# Reworking a nanobody against an archaeal cupin

The target was a cupin domain protein from Candidatus Methanofastidiosa.

Target sequence: MPFKNLKDIEEKVIYPGYKAKFIHSENITLAHWTIEEGSSFPEHFHENEQILSVLEGKLELRIGDKTKILKQGEAAIIPPYIAHSGKAIKKTNAIDVFYPLRRDYF

Starting nanobody (VHH), numbered sequentially along the chain: EVQLVESGGGLVQPGGSLRLSCAASGYTLGDNLAGWYRQAPGKGREFVAAIPRERGTNYADSVKGRFTISRDNSKNTVYLQMNSLRAEDTAVYYCAAVKGKRGIISYWGQGTQVTVSS

Predicted complex (target, then binder):
């Protein structure tokens, strides 16, 4: 079924304060994140290239040796295998796109 | 207690080779994601190579064709073969290991110094 409605998608808790609804295609994973204020995601890396786009809120991202607080309308590109971590300064809604798909989120 | 112990660093001339080892204890590497990172003085930690569970090995562009990551599960060890070394490869090299499937770095080694100098 090519059409998806977020209301029909189960929200998963990926890490404390980090919840997402996932849409997986043949090659791509898209995540709709809801991130609680003050929540940190630990440093990690994965094979997937990632684009994170902040739709609302403030999310501090560290990517390698660079750090920036992203707000509405701002995005980051995280190359494959680059270590990164995050902290929500405010409650944040964001979209992540991963290529290839994130099988560990199934 | 989990430990990652890097070894094999040292002083080497440009064009030389070194083989780094990362021996794990208290933790079974198995097919878990593992990788090598490096940090030169005054710089942030840079990705070097990864050996993932699901796909082939991956390398930073600056080391492709010169470095090879491998693993020996019978010795619970990850290796980095470094050939054609250059001055810009000078750094402390760290092994990183992941517990579980989400890529969360759970363990870092203490590091081993690689110095490439005439």
């Amino acid at each position: 079924m090519p059409f998806k409605n977020l209301k029909d998608i189960e929200e998963k808790v990926i890490y404390p304060g980090y919840k997402a609804k996932f849409i997986h295609s043949e090659n791509i994973t898209l995540a709709h994140w809801t991130i609680e204020e003050g929540s940190s995601f630990p440093e990690h890396f994965h094979e997937n290239e990632q684009i994170l786009s902040v739709l609302e809120g403030k999310l501090e991202l560290r990517i390698g040796d660079k750090t920036k607080i992203l707000k509405q309308g701002e995005a980051a590109i995280i190359p494959p295998y680059i270590a990164h971590s995050g902290k929500a300064i405010k409650k944040t809604n964001a979209i992540d796109v991963f290529y290839p798909l994130r099988r560990d989120y199934f | 207690e989990v430990q990652l112990v890097e070894s094999g660093g040292g002083l080497v001339q440009p064009g030389g080779s070194l083989r780094l080892s990362c021996a794990a204890s208290g933790y079974t590497l198995g097919d878990n994601l593992a990788g090598w990172y490096r940090q030169a003085p005054g710089k942030g930690r840079e990705f070097v190579a990864a050996i993932p569970r699901e796909r082939g090995t991956n390398y930073a562009d600056s080391v492709k064709g010169r470095f090879t990551i491998s693993r020996d599960n019978s010795k619970n060890t990850v290796y980095l073969q470094m050939n054609s070394l250059r001055a810009e490869d000078t750094a402390v090299y760290y092994c990183a290991a992941v517990k579980g499937k989400r890529g969360i770095i759970s363990y870092w080694g203490q590091g081993t110094q690689v110095t490439v100098s005439s």

No binding was measured; every structure and outcome here is a computational prediction.

## 1. Positions 52, 56, 102 and 106

After P to H at position 52, G to R at 56, R to Y at 102 and S to A at 106, predicted binding improved, and the variant became the parent sequence.

In CDR2, the binder's P52 had only grazed target Y81, whereas H52 hydrogen-bonded to it and packed against both it and target E47. The new R56 formed a salt bridge with that glutamate. In CDR3, Y102 kept the arginine's packing on target I14 and Y105 and added a hydrogen bond from its backbone to the target's own R102, while A106 settled against target H44 and F45. Every change added contacts, so none could take sole credit.

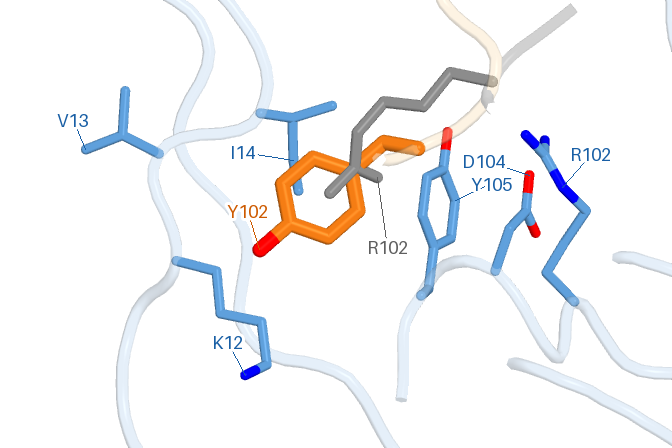
R to Y at position 102 near target I14, R102 and Y105, with the old side chain gray, the new one orange and target residues blue. Only one of the repeated predictions is pictured each time, with dashes for its possible hydrogen bonds; a bond that most other predictions lack is treated as absent in the text.

## 2. Positions 52, 102 and 106

With H to Y at position 52, Y to W at 102 and A to S at 106, the predicted association deteriorated, and the parent sequence was kept.

The binder's Y52 scarcely reached target E47 and Y81, losing the histidine's hydrogen bond, and S106 made no lasting contact. W102 still packed on target I14 and Y105, reached D104 and hydrogen-bonded to the I14 backbone. Even with new backbone bonds from CDR3 to target E43 and F45, this apparently did not offset the losses.

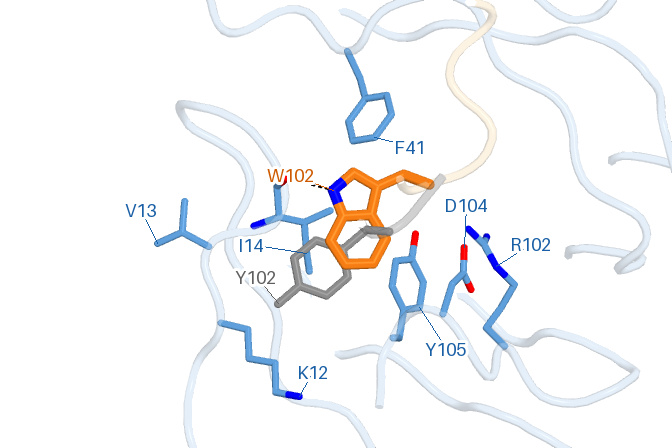
Y to W at position 102, with target I14, D104 and Y105.

## 3. Positions 98, 102, 104 and 106

With V to I at position 98, Y to L at 102, I to D at 104 and A to R at 106 in place, the binder was predicted to fall far short of the parent sequence, which stayed.

No reliable complex emerged. The binder's I104 had rested on target I14, Y15, F41 and P42, a nonpolar patch where an aspartate would be costly to strip of water. Arginine may also have crowded the space that A106 occupied against target F45.

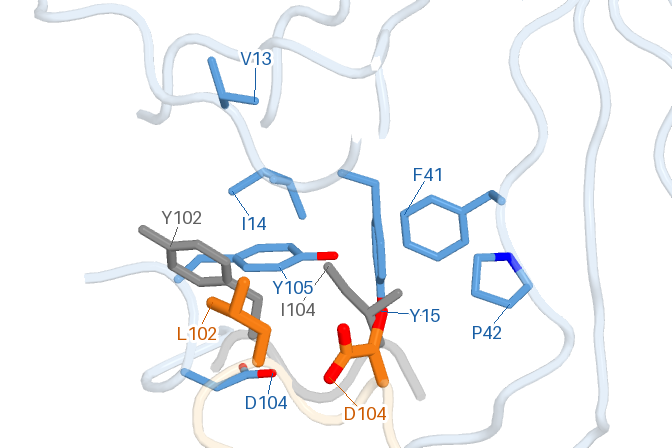
Y to L at position 102 and I to D at 104, with target I14, Y15, F41 and Y105.

## 4. Positions 52, 54, 56 and 102

Relative to the parent sequence, H to L at position 52, E to G at 54, R to G at 56 and Y to R at 102 disfavored complex formation in the model, and were dropped.

The binder could not be placed with confidence. Its E54 had made no regular contact, but the other changes removed the side chains that bonded to target Y81 and E47 and took the ring away from target I14 and Y105, plausibly loosening both CDR2 and CDR3.

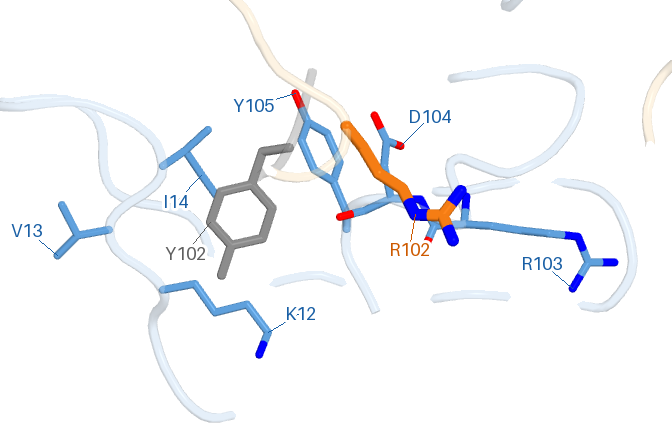
Y to R at position 102, laid onto the earlier design's pose, with target I14, D104 and Y105.

## 5. Positions 50 and 106

After A to W at position 50 and A to Q at 106, predicted binding was reduced, so the parent sequence stood.

The binder shifted on the target. Its A50 had packed on target Y81, but W50 lay on F45 instead, and Q106 lost the alanine's contacts with target H44 and F45. Binder L33 and H52 also gave up packing, although CDR3 gained backbone bonds. The larger side chains probably did not fit the original arrangement.

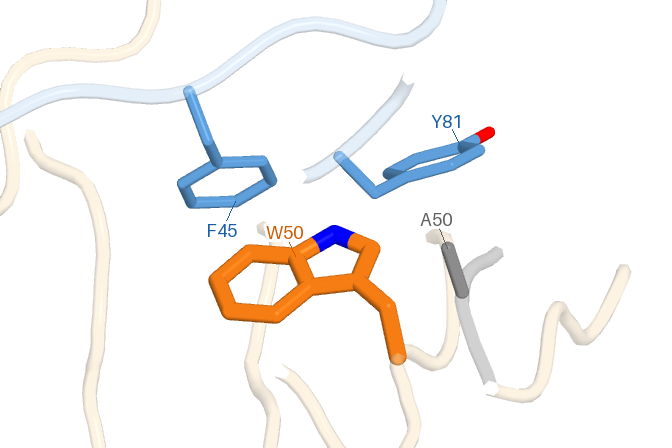
A to W at position 50, with target F45 and Y81.

## 6. Positions 55 and 105

With R to G at position 55 and I to K at 105, the predicted association improved greatly, and this variant became the parent sequence.

Binder position 55 had no stable contact before or after. K105, unlike the isoleucine, packed on target P42, and neighboring A106 formed a backbone-to-backbone hydrogen bond with target E43 while leaving H44. The lysine made no salt bridge, so better seating of CDR3 along this target loop seemed the likelier explanation, though the glycine may have contributed.

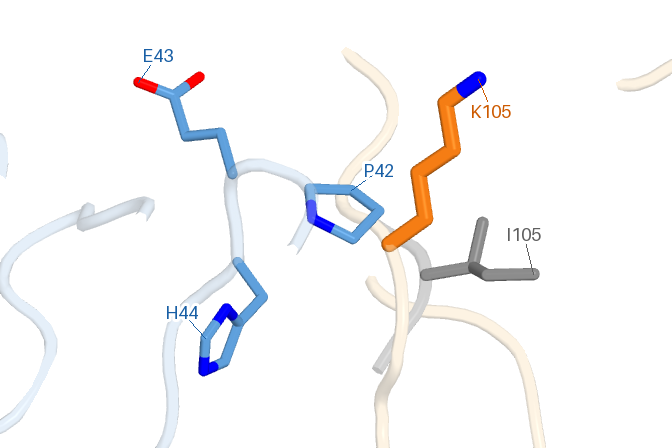
I to K at position 105, with target P42, E43 and H44.

## 7. Positions 56 and 97

With R to Q at position 56 and A to P at 97 in place, the binder was predicted to perform far below the parent sequence, and neither change was kept.

Neutral Q56 lost the binder's salt bridge to target E47 and found no substitute. A97 had only brushed target F45, and proline lost even that; by removing a backbone NH, it may also have distorted the base of CDR3.

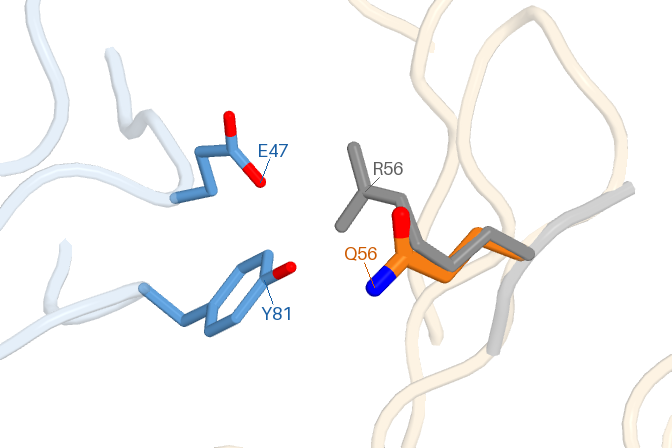
R to Q at position 56, with target E47 and Y81.

## 8. Positions 52, 56 and 105

Relative to the parent sequence, H to N at position 52, R to Q at 56 and K to T at 105 strongly disfavored the modelled complex, and were discarded.

The binder's N52 hydrogen-bonded to target E47 but lost the histidine's hold on Y81, and Q56 again left the salt bridge unmade. T105 did not pack on target P42, and the bonds from binder A106 and W108 to target E43 disappeared. One new neutral hydrogen bond was presumably a poor exchange.

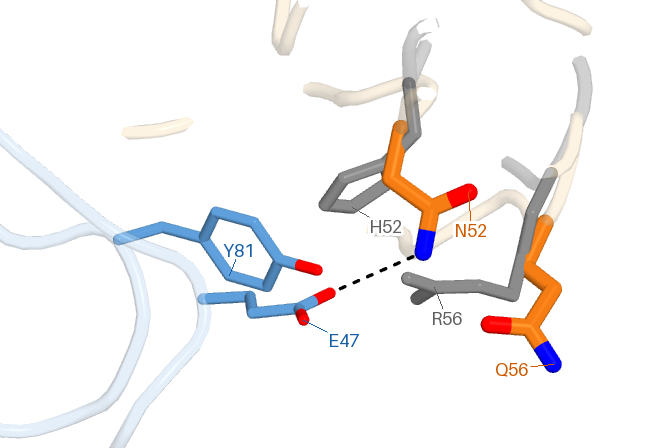
H to N at position 52 and R to Q at 56, with target E47 and Y81.

## 9. Positions 102, 103 and 106

After Y to F at position 102, G to I at 103 and A to W at 106, predicted binding fell sharply, and the parent sequence remained.

The model found no convincing placement. The binder's G103 had skimmed target H44 and D104, and A106 had lain against target F45 with its backbone bonded to E43. Bulky side chains where the chains came so close were the likely obstacle.

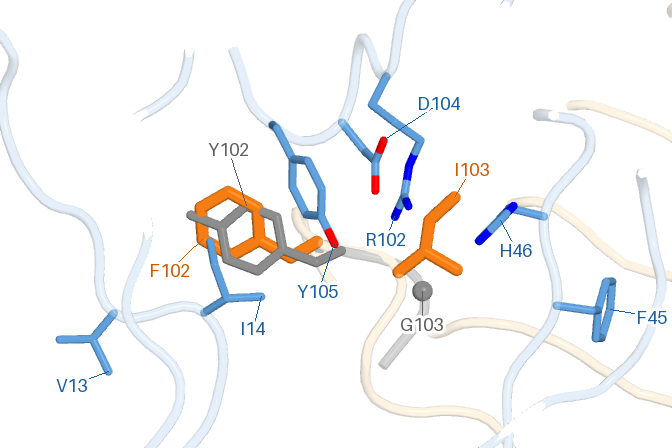
Y to F at position 102 and G to I at 103, with target I14, F45, D104 and Y105.

## 10. Positions 58 and 102

With N to V at position 58 and Y to F at 102, the predicted association weakened, and the variant was set aside.

The binder's V58 still packed on target Y81, and F102 on target I14, D104 and Y105. The bond from the backbone at 102 to target R102 vanished, though it had not involved the tyrosine hydroxyl. Both changes removed polar groups, but the contacts did not clearly explain the decline.

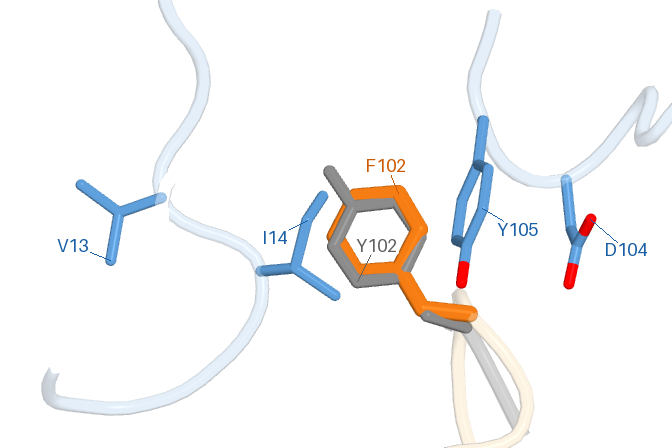
Y to F at position 102, with target I14, D104 and Y105.

## 11. Positions 52, 102 and 106

With H to K at position 52, Y to R at 102 and A to S at 106 in place, the binder was expected to do much worse than the parent sequence, which was retained.

The binder's K52 took over the salt bridge to target E47 from R56 and abandoned target Y81. Arginine at 102 lost the tyrosine's packing and sat near target K12, where like charges probably repelled. S106 packed on target H44 and F45 and bonded to the F45 backbone, but the alanine's backbone bond to target E43 was gone.

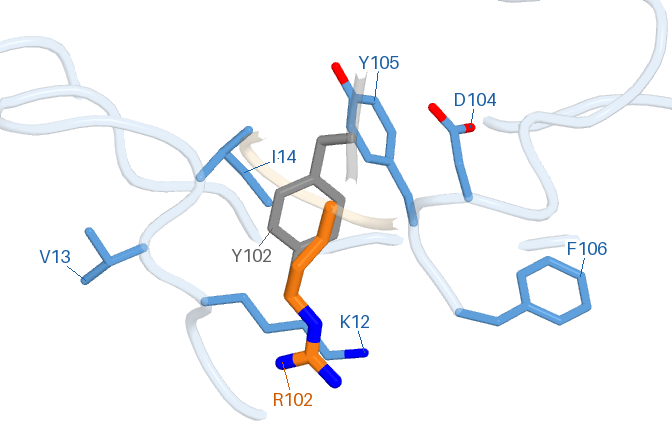
Y to R at position 102, with target K12, I14 and Y105.

## 12. Positions 99 and 104

Relative to the parent sequence, K to L at position 99 and I to V at 104 favored complex formation in the model, and both were carried forward.

Neither residue at binder position 99 engaged the target. V104 kept the isoleucine's packing on target Y15 and F41 but gave up I14 and P42, and binder Y102 left target D104. The contacts did not account for the gain; a smaller nonpolar side chain may simply have fitted more easily.

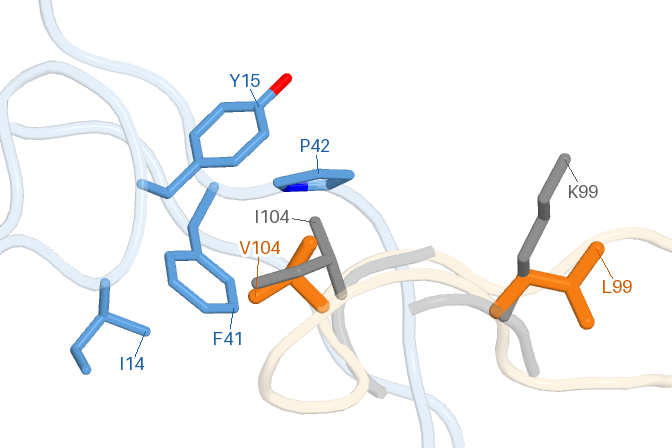
I to V at position 104 and K to L at 99, with target I14, Y15, F41 and P42.

## 13. Positions 56, 58, 103 and 104

After R to N at position 56, N to R at 58, G to D at 103 and V to N at 104, predicted binding dropped steeply, and the parent sequence was unchanged.

The binder's N56 lost the salt bridge to target E47, and R58 packed on target P80 and Y81 without the hydrogen bond N58 had made to Y81. D103 bonded through its backbone to target H44 but brought a negative charge close to target D104. Binder N104 bonded to the target's I14 backbone yet left F41. The lost charge pairing and added repulsion probably outweighed the new bonds.

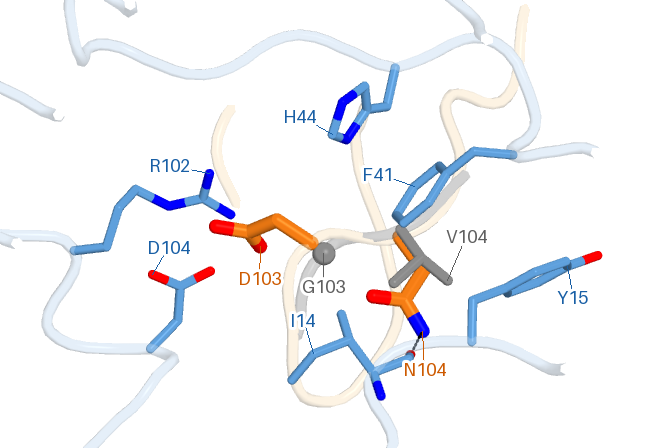
V to N at position 104 and G to D at 103, with target Y15, F41, H44 and D104.

## 14. Positions 33, 96, 102 and 105

With L to Y at position 33, A to D at 96, Y to H at 102 and K to R at 105, the predicted association deteriorated badly, and the changes were rejected.

No dependable pose was obtained. The binder's L33 and A96 had both packed on target F45, and a bulkier ring and a carboxylate probably suited that nonpolar contact poorly. The residues that had met target I14, Y105 and P42 were replaced too, so the cause stayed uncertain.

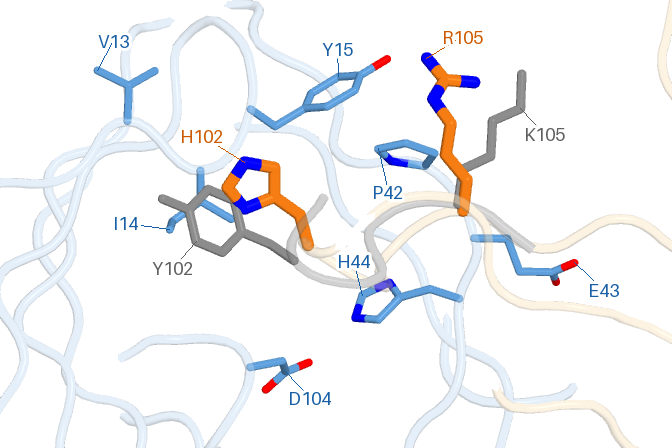
Y to H at position 102 and K to R at 105, laid onto the earlier design's pose, with target I14, P42 and E43.

## 15. Positions 29, 30 and 34

With L to V at position 29, G to S at 30 and A to N at 34 in place, the binder was predicted to outbind the parent sequence, and replaced it.

None of these CDR1 positions held a contact with the target, before or after. The backbone of binder Y102 regained its bond to target R102, which the parent sequence had lacked. Any benefit was presumably indirect, perhaps through loop shape.

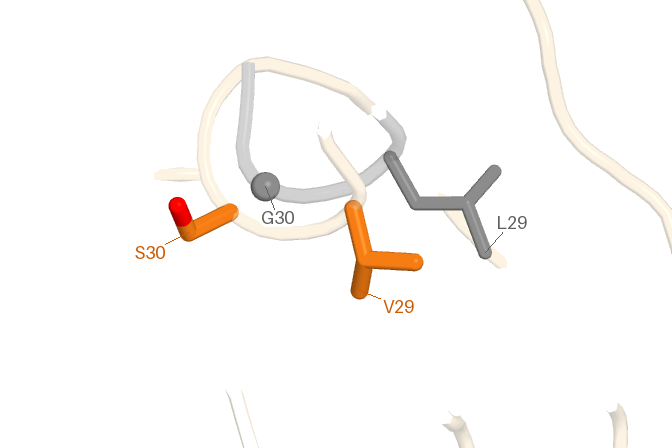
L to V at position 29 and G to S at 30, with no target residue near enough to draw.

## 16. Positions 56 and 102

Relative to the parent sequence, R to S at position 56 and Y to L at 102 heavily disfavored the modelled complex, and were not adopted.

The binder's S56 could not replace the salt bridge to target E47. L102 only grazed target I14, R102, D104 and Y105, without the tyrosine's packing or backbone bond, suggesting that a greasy side chain was no substitute for the flat ring.

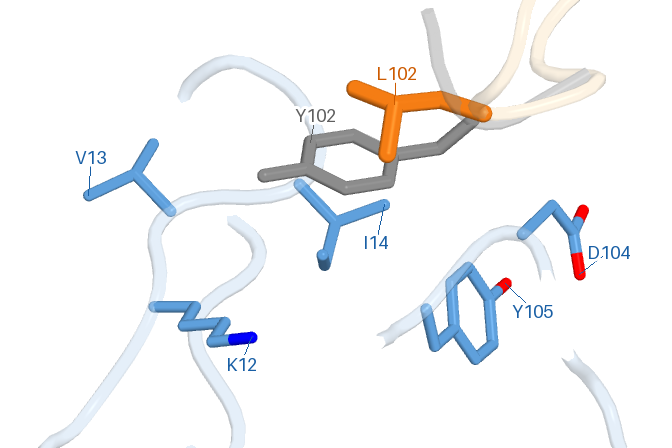
Y to L at position 102, with target I14, D104 and Y105.

## 17. Positions 50, 56, 96 and 102

After A to Q at position 50, R to H at 56, A to L at 96 and Y to N at 102, predicted binding was much reduced, and the parent sequence held.

The binder's position on the target became uncertain. Its two alanines had fitted against target Y81 and F45, where longer side chains may have lacked room. A shorter, mostly neutral histidine was unlikely to preserve the salt bridge to target E47, or asparagine the packing on target I14 and Y105.

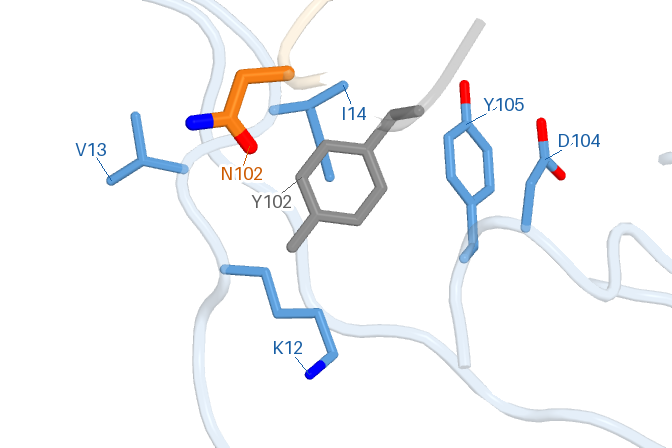
Y to N at position 102, laid onto the earlier design's pose, with target I14, D104 and Y105.

## 18. Positions 102 and 103

With Y to S at position 102 and G to T at 103, the predicted association became far weaker, and the parent sequence was kept.

Neither new binder residue stayed in touch with the target. The packing on target I14 and Y105 and the bond to target R102 were lost, as was the glycine's light contact with target H44 and D104. Extra packing by binder W108 on target E43 and A83 apparently could not compensate.

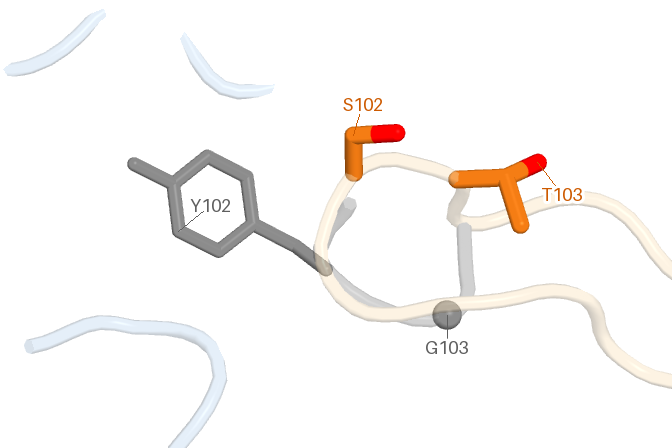
Y to S at position 102 and G to T at 103, with the old binder laid onto the new pose and no target residue near enough to draw.

## What the predictions favored

The best design was variant 15, which also carried the changes of variants 1, 6 and 12. It had a confidently modelled interface and was predicted to bind far better than the starting nanobody.

Final sequence: EVQLVESGGGLVQPGGSLRLSCAASGYTVSDNLNGWYRQAPGKGREFVAAIHREGRTNYADSVKGRFTISRDNSKNTVYLQMNSLRAEDTAVYYCAAVLGKYGVKAYWGQGTQVTVSS

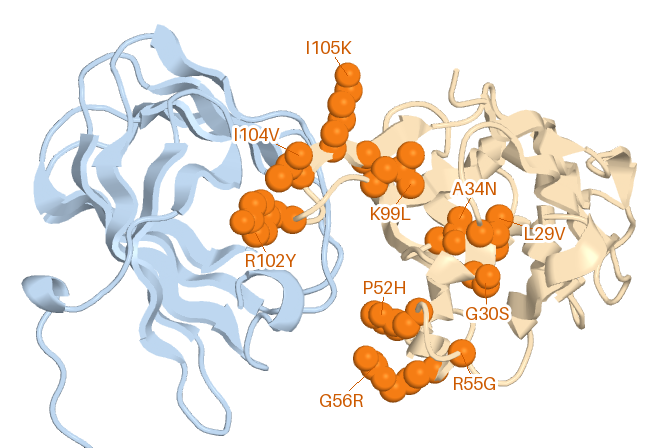
The final complex, with the target pale blue, the binder pale orange and side chains that differ from the start as orange spheres.

The predictions favored close packing around two aromatic residues in the target's loops. Target F45 was met by the binder's L33, Y37, A96, V98, A106 and W108, and target Y81 by Y37, F47 and A50, with hydrogen bonds from the Y37, H52 and N58 side chains. Target E47 was best served by arginine at 56 alongside histidine at 52, while target E43 paired with framework R45 and W108 and the backbone of A106.

In CDR3, the preferred residues were tyrosine at 102 against target I14 and Y105, glycine at 103, a modest nonpolar side chain at 104 against target Y15 and F41, and lysine at 105 on target P42. Because changes always came in groups, each preference remained an inference. The predictions argued against losing R56 or Y102, adding bulk at 50, 96, 103 or 106, making 104 polar, and placing like charges beside target K12 or D104.